# Design review: a minibinder against a clan AA aspartic protease

The target is a clan AA aspartic protease from Eubacteriales.

Target sequence: MRIEHRDGLLFTSIKITYKGNSKIINDVVIDTGAATSIIAYDAVEDMGIHVEAGDRIMEYCSADGKKYNGFIKKLNEIKIGSQSINDIEIDFGTIDNSGQIKASIGLDILTKVGAVIDLKNFDFIVN

Starting binder, 65 residues: MFFSYRREIGKLSSSEEAIELMKELIKEQEKLVKASDNPENREEGKRILKRHREFLKELEEEAAQ

This is the structural model for those sequences.
């Protein structure tokens, strides 16, 4: 699976499924420095992922002390290369980006899929 | 790494609480648009805000019924 190296970050794509709707999300950062993955709310509004009563609420803090909000949804599937994870809870919220980051995949998912990041060849290998 | 920490702080128990969270998400996006010095990113941010505000209006209308 290909990694695009740009703007000092490593980008890939994922496919998510929610209540029968599937979408490919591009501009996904691979972030081994993040414990938890997050998807930008703006990337998924068009497939019906919205805040609603019953959602669990998350608080995030940026390095400069600013606070942000998020909510949790259970996806039917997240597909990363040849690997799929079913019935997975993912955070949704605001990502502080230069306008081009739609998700950050952290260690919670990277370790679960056994990811190998090949920085020589810019390959993202999932087993 | 975008955030230094993450914690669960509660659960939305009503439509009114969902409206308040959506307002906070809009404020967060407004800050990103204001801080952006790239014209293309700023324009995309304005489109995102328009969609967020349209959804907020829908939430408010549903709660008023």
């Amino acid at each position: 699976m290909r990694i695009e190296h740009r703007d000092g970050l490593l980008f890939t794509s994922i496919k998510i499924t929610y209540k029968g709707n599937s979408k490919i999300i591009n501009d996904v950062v691979i972030d081994t420095g993040a414990a938890t993955s997050i998807i930008a709310y703006d990337a998924v509004e068009d497939m019906g992922i919205h805040v609603e009563a019953g959602d669990r609420i998350m608080e995030y803090c940026s390095a400069d002390g600013k606070k942000y909000n998020g909510f949790i949804k259970k996806l039917n599937e997240i597909k990363i290369g040849s690997q799929s994870i079913n019935d997975i809870e993912i955070d949704f919220g605001t990502i502080d980006n230069s306008g081009q980051i739609k998700a950050s995949i952290g260690l919670d998912i990277l370790t679960k899929v056994g990811a190998v990041i090949d920085l020589k060849n810019f390959d993202f290998i999932v087993n | 790494m975008f955030f230094s920490y993450r914690r669960e702080i509660g659960k939305l128990s009503s439509s009114e609480e969902a409206i308040e969270l959506m307002k906070e998400l809009i404020k967060e996006q407004e800050k990103l648009v204001k801080a952006s010095d790239n014209p293309e990113n700023r324009e995309e941010g304005k489109r995102i805000l328009k969609r967020h505000r349209e959804f907020l209006k829908e939430l408010e209308e549903e709660a008023a019924q």

Every structure and binding outcome here is a computed prediction, and nothing has been measured.

1. With arginine in place of the binder's Leu25, predicted affinity falls sharply. Leucine, on the first helix, packs against the target's Tyr41, Asn69 and Phe71. Arginine instead forms a salt bridge to Glu59 and a hydrogen bond to Asn69, and the binder shifts. The polar links apparently cannot make up for the lost aromatic packing.

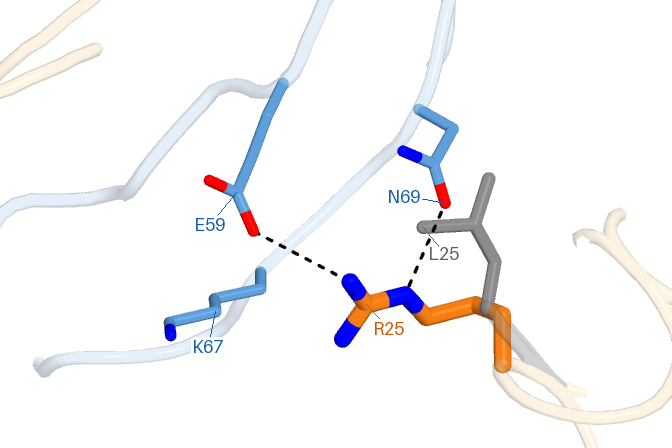
Arginine in place of Leu25 near the target's Glu59, Lys67 and Asn69, with the old binder laid onto the new pose (old side chain gray, new orange, target residues blue). Each close-up shows one of several predicted models, with close polar atoms joined by dashes; the description keeps to bonds found in a majority of the models.

2. For serine in place of Leu21, the predicted direction of binding is steeply downward. This first-helix leucine rests on the target's Val51 and Asn69, and the mutant has no reliable placement on the target. Small, polar serine probably leaves that surface uncovered.

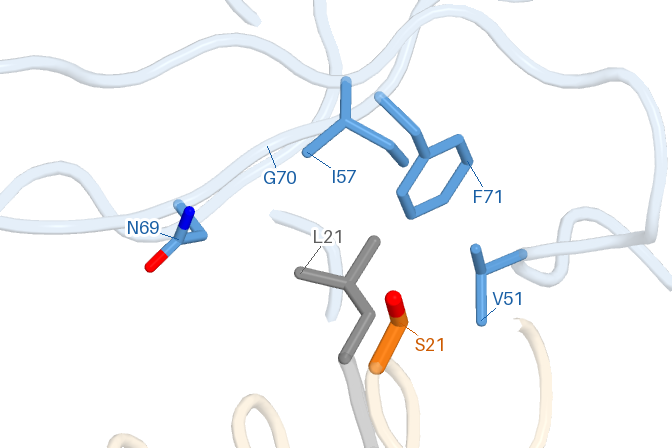
Serine in place of Leu21, with the target's Val51, Ile57, Asn69 and Phe71.

3. Tyrosine in place of Phe2 probably compromises predicted binding. In the binder's opening loop, phenylalanine only grazes the target's Asp31 and Ser62. Tyrosine gains a backbone hydrogen bond to Ala63, but the binder's Phe3 leaves the target's Tyr68, which may offset the gain.

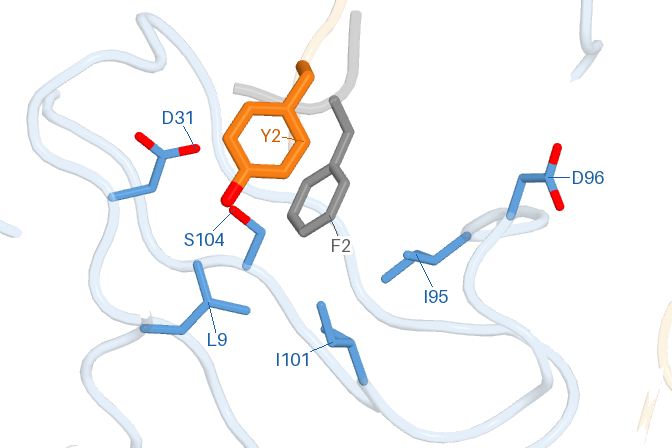
Tyrosine in place of Phe2, with the target's Asp31, Ile95 and Ile101.

4. The mutant with lysine in place of Arg7 and valine in place of Leu32 is expected to bind more avidly than the starting design, and becomes the reference. On the binder's strand, lysine keeps the backbone bond to the target's Glu59, while arginine's packing and salt bridge there disappear, as does its closeness to positively charged Lys67. On the first helix, valine touches the target's Ser98 rather than Thr94 and Asp96. Relief of charge repulsion may help, but neither replacement is tested alone.

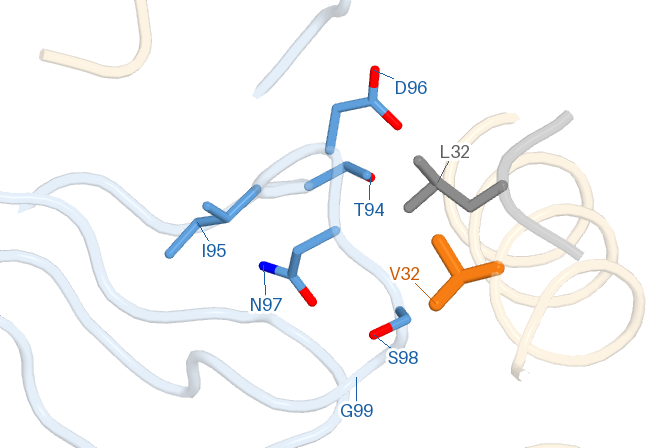
Valine in place of Leu32, with the target's Thr94, Asp96 and Ser98.

5. The binder bearing proline in place of Met1 is predicted to stick far worse than the reference. Methionine packs on the target's Gly33 and makes a backbone hydrogen bond to Asp31. Proline touches Gly33 and Ala34 but loses that bond, perhaps because its ring constrains the end of the chain.

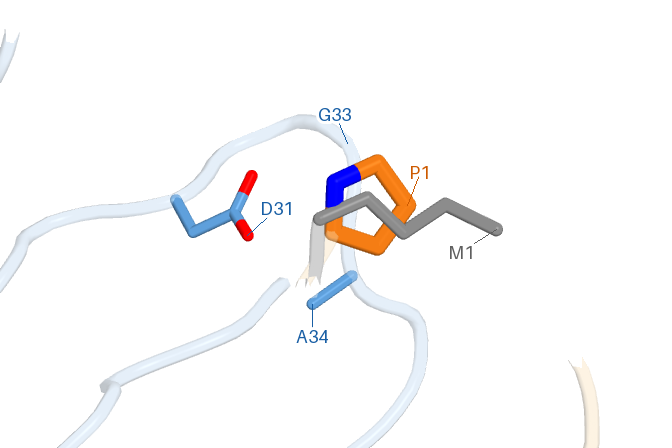
Proline in place of Met1, with the target's Asp31, Gly33 and Ala34.

6. Computationally, histidine in place of Phe55 compares unfavorably with the reference. Either ring packs from the second helix onto the target's His50. However, the binder's Ala18 leaves the target's Val51 and Glu52, and its Leu25 leaves Phe71. Despite gains elsewhere, the more polar ring may seat the helices less well.

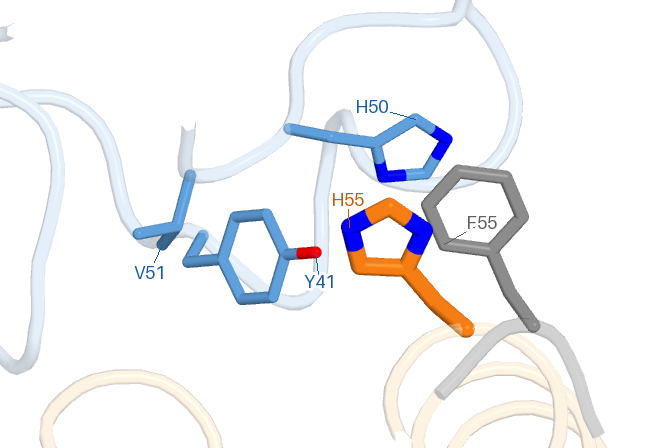
Histidine in place of Phe55, with the target's Tyr41, His50 and Val51.

7. With alanine in place of Leu25 and arginine in place of Glu28, modelled affinity drops steeply. In the reference, leucine covers the target's Tyr41 and Phe71, and glutamate lies against Tyr68 and Thr94. The mutant finds no dependable binding position, and the two first-helix replacements cannot be separated here.

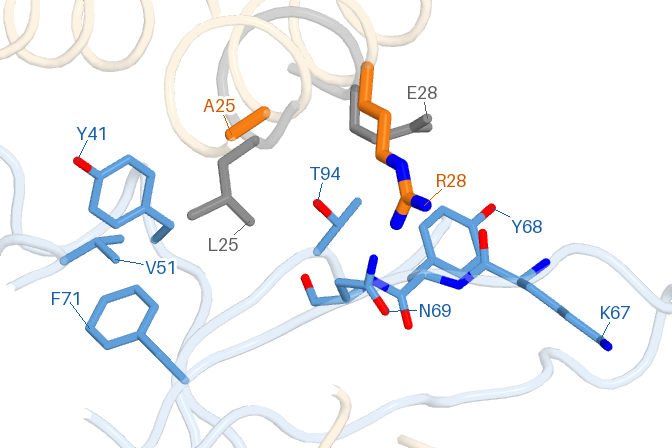
Alanine in place of Leu25 and arginine in place of Glu28, laid onto the earlier pose beside the target's Tyr41, Tyr68, Phe71 and Thr94.

8. For valine in place of Gln29, predicted binding moves downward. Glutamine, on the first helix, both packs against and hydrogen-bonds to the target's Asp42, whereas valine can only pack. The binder's Arg51 also loses its salt bridge to the target's Glu45. This acidic patch seems to prefer polar partners.

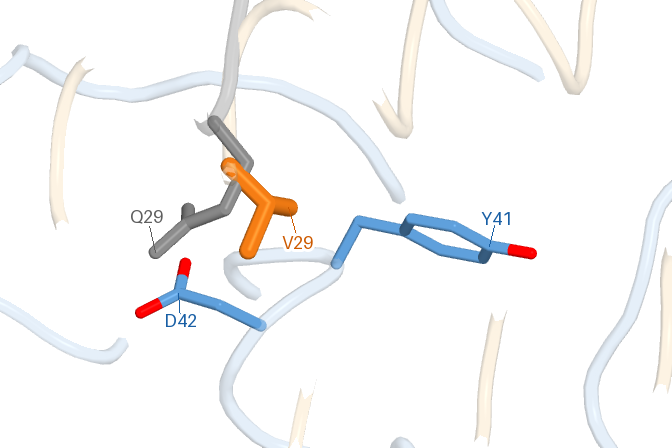
Valine in place of Gln29, with the target's Tyr41 and Asp42.

9. Alanine in place of Ser4 appears about neutral for predicted binding, and the reference stands. The backbone pairing with the target's Cys61 survives, while serine's additional hydrogen bond to that residue goes. The main chain seems to do the work at this strand position.

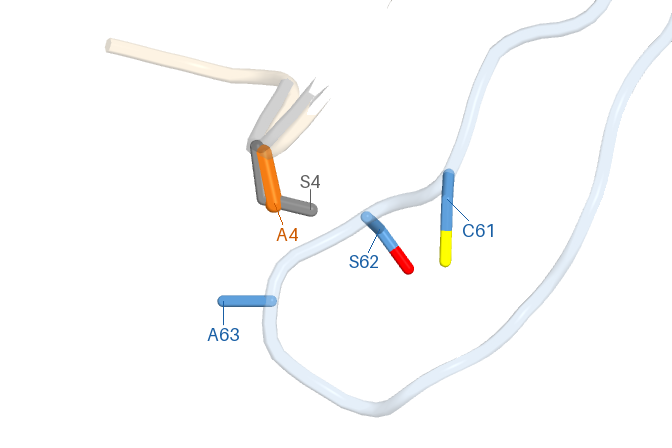
Alanine in place of Ser4, with the target's Cys61, Ser62 and Ala63.

10. The mutant with tyrosine in place of both Phe2 and Ile48 is expected to bind far less avidly than the reference. Phe2 now nestles against the target's Val29, Ile95, Ile101 and Ser104, whereas tyrosine only brushes Ser62 and Ala63. On the second helix, Tyr48 keeps isoleucine's contacts with the target's Asp42 and Glu45. A hydroxyl may suit the largely nonpolar site around Phe2 poorly, though either replacement could contribute.

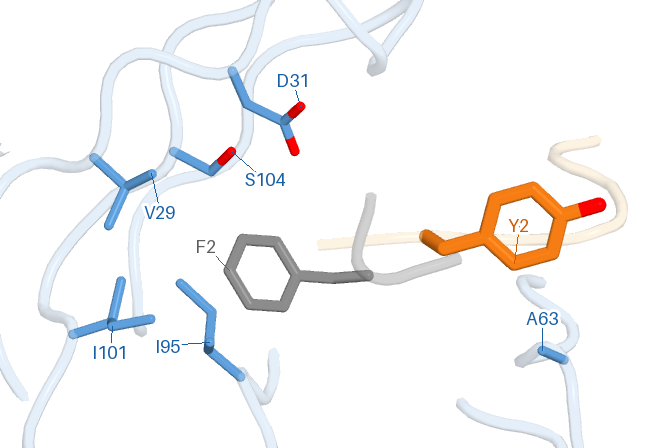
Tyrosine in place of Phe2, with the target's Val29, Ala63, Ile95 and Ile101.

11. The binder bearing arginine in place of Glu8 and leucine in place of Ile48 is predicted to stick worse than the reference. Glutamate packs on the target's Arg56 and Met58 and forms a salt bridge with Arg56. Arginine bridges to Glu89 and Asp91 instead, but puts its positive charge near Arg56. Leu48 retains the contacts with the target's Asp42 and Glu45. The charge reversal is a plausible cause, although it is not isolated.

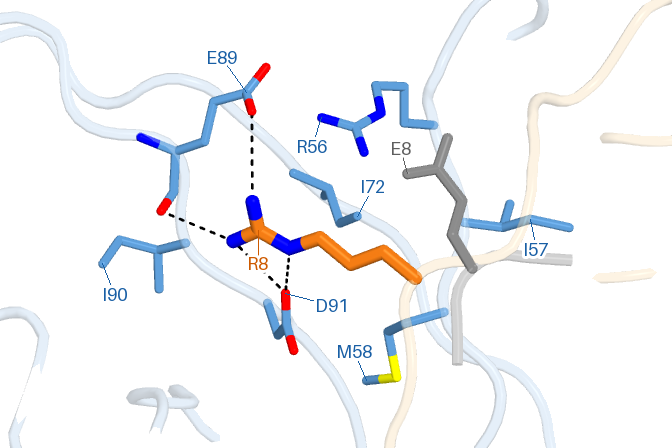
Arginine in place of Glu8, with the target's Arg56, Met58, Glu89 and Asp91.

12. Computationally, glycine in place of Tyr5 compares favorably with the reference, and this mutant takes over that role. Tyrosine's hydrogen bond to the target's Glu59 and its packing on Glu59 and Cys61 vanish, while the backbone bond to Cys61 remains. The binder's Leu25 and Glu28 gain contacts with the target's Asn69, and its Met1 reaches Ala34. Removing the ring may let the binder settle better, though the local contacts do not explain the gain.

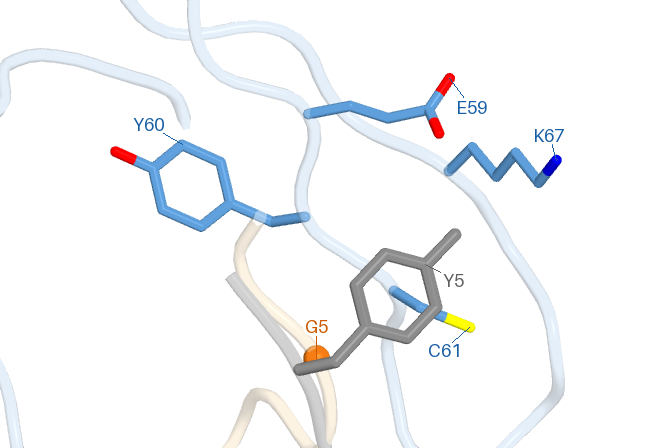
Glycine in place of Tyr5, with the target's Glu59, Tyr60 and Cys61.

13. With alanine in place of Leu25 and leucine in place of Asn41, predicted affinity falls a long way. No convincing complex emerges. Asn41, on the second helix, only skims the target's Ser98, Gly99 and Gln100, while Leu25 packs on Tyr41, Asn69 and Phe71, making its loss the likelier cause.

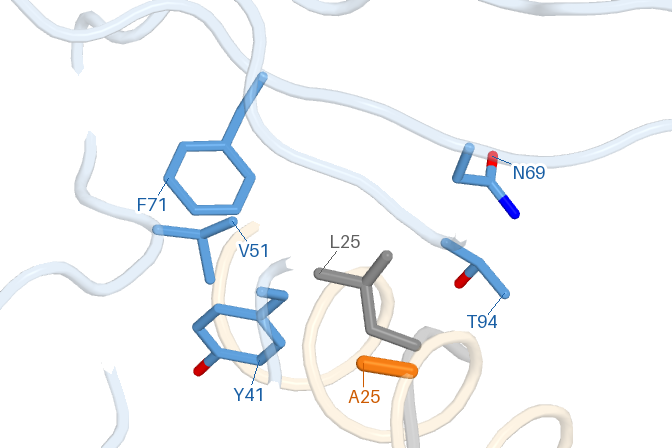
Alanine in place of Leu25, laid onto the earlier pose beside the target's Tyr41, Asn69 and Phe71.

14. For alanine in place of Leu25 alone, predicted binding heads sharply downward. Again the binder cannot be placed with confidence, so this replacement is enough to upset the complex. Taken with the arginine mutant, this suggests that the target's Tyr41 and Phe71 need a partner that is both bulky and nonpolar.

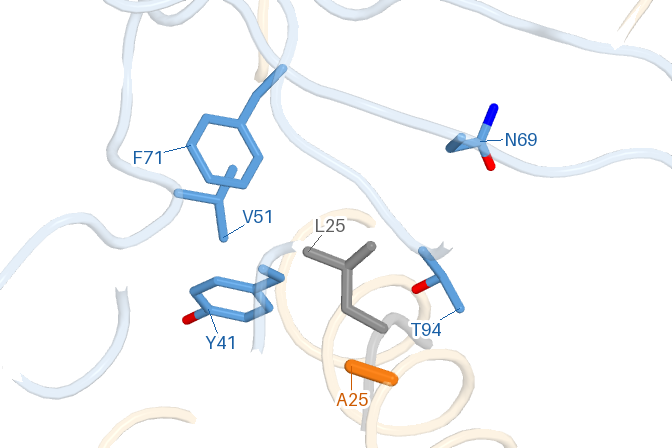
Alanine in place of Leu25, with the target's Tyr41, Val51, Asn69 and Phe71.

15. Arginine in place of Glu28 appears to compromise predicted binding severely. It still packs on the target's Tyr68 and Thr94, but loses glutamate's hydrogen bonds to Thr94 and to both the backbone and side chain of Asn69. The binder's Gly5 also unpairs from the target's Cys61. The site probably needs a hydrogen-bond acceptor, and arginine's side chain is a donor.

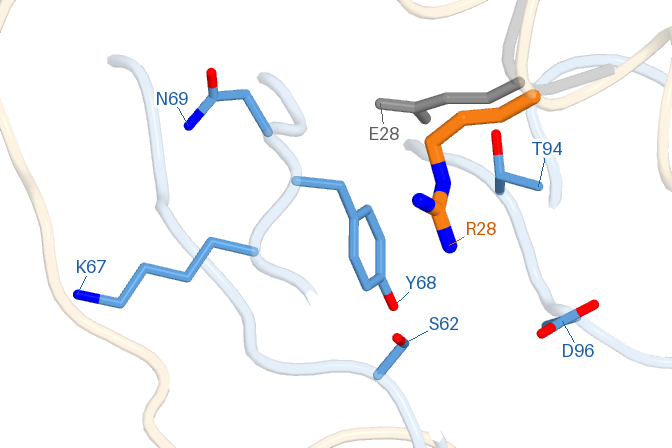
Arginine in place of Glu28, with the target's Tyr68, Asn69 and Thr94.

16. The mutant with isoleucine in place of Leu12 and methionine in place of Glu28 is expected to bind much less avidly than the reference. At the strand's end, isoleucine keeps leucine's contacts and adds the target's Val51 and Ala53. Methionine, like arginine, preserves the packing at position 28 but loses the hydrogen bonds, and the binder's Gly5 again unpairs. This points toward position 28 without clearing isoleucine.

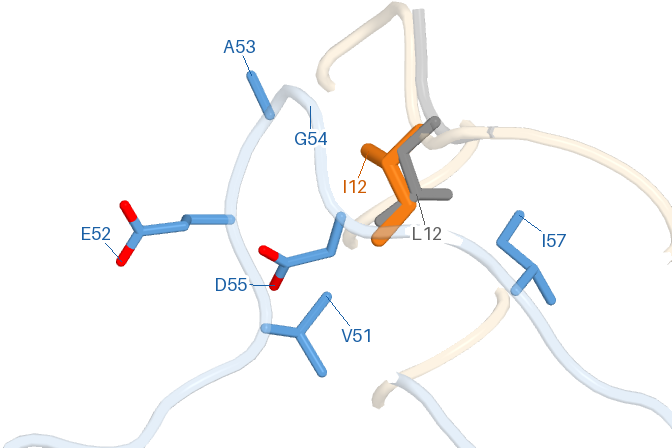
Isoleucine in place of Leu12, with the target's Val51, Glu52, Ala53 and Ile57.

17. The binder bearing leucine in place of Lys7 and arginine in place of Glu8 is predicted to stick far worse than the reference. Lys7 by now forms a salt bridge with the target's Glu59, which leucine gives up for broader packing along Glu59, Tyr60, Cys61 and Lys67. Arg8 makes a backbone bond to Glu59 but loses glutamate's packing and its bridge to the target's Arg56. Losing two charge pairs likely matters, though their shares are unknown.

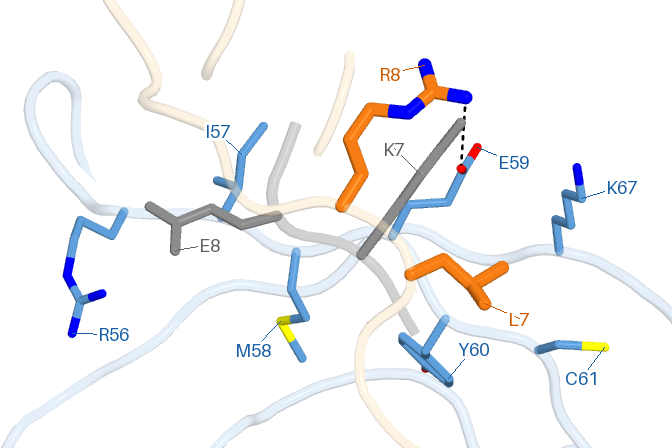
Leucine in place of Lys7 and arginine in place of Glu8, with the target's Arg56, Glu59 and Lys67.

The best design overall is mutant 12, which carries glycine in place of Tyr5, lysine in place of Arg7 and valine in place of Leu32. It is predicted to bind far better than the starting design, with a confidently modelled interface.

Final binder: MFFSGRKEIGKLSSSEEAIELMKELIKEQEKVVKASDNPENREEGKRILKRHREFLKELEEEAAQ

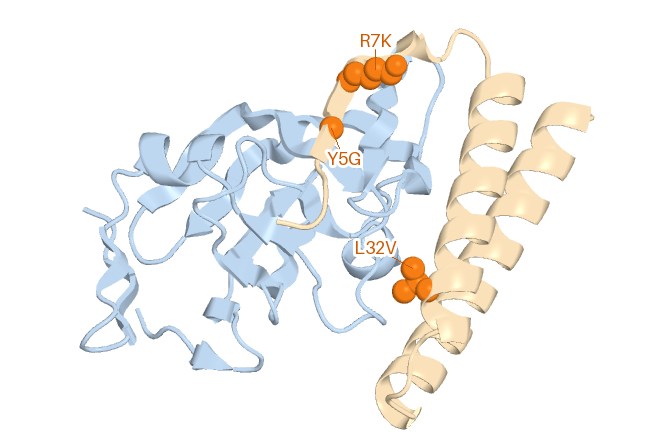
The whole final complex, with the target pale blue, the binder pale orange and the side chains that differ from the start as orange spheres.

The predictions favor a binder strand, residues 4 to 12, whose backbone pairs with the target from Gly54 to Cys61. Position 4 accepts serine or alanine, and position 5 does better with glycine than tyrosine. Complementary charges line the strand, with the binder's Arg6, Lys7 and Glu8 meeting the target's Asp91, Glu59 and Arg56, respectively. Both mutants with arginine at position 8 fare worse, though each carries a second replacement.

On the first helix, the predictions favor bulky nonpolar side chains at positions 21 and 25, covering the target's Val51, Tyr41 and Phe71. They also favor an acceptor such as Glu28 for the target's Asn69 and Thr94, and polar Gln29 beside its Asp42. Elsewhere, the binder does best keeping Met1, Phe55 and probably Phe2. The replacements to avoid most are those that shrink either leucine or make it polar, remove the hydrogen bonds at position 28, or put proline at position 1.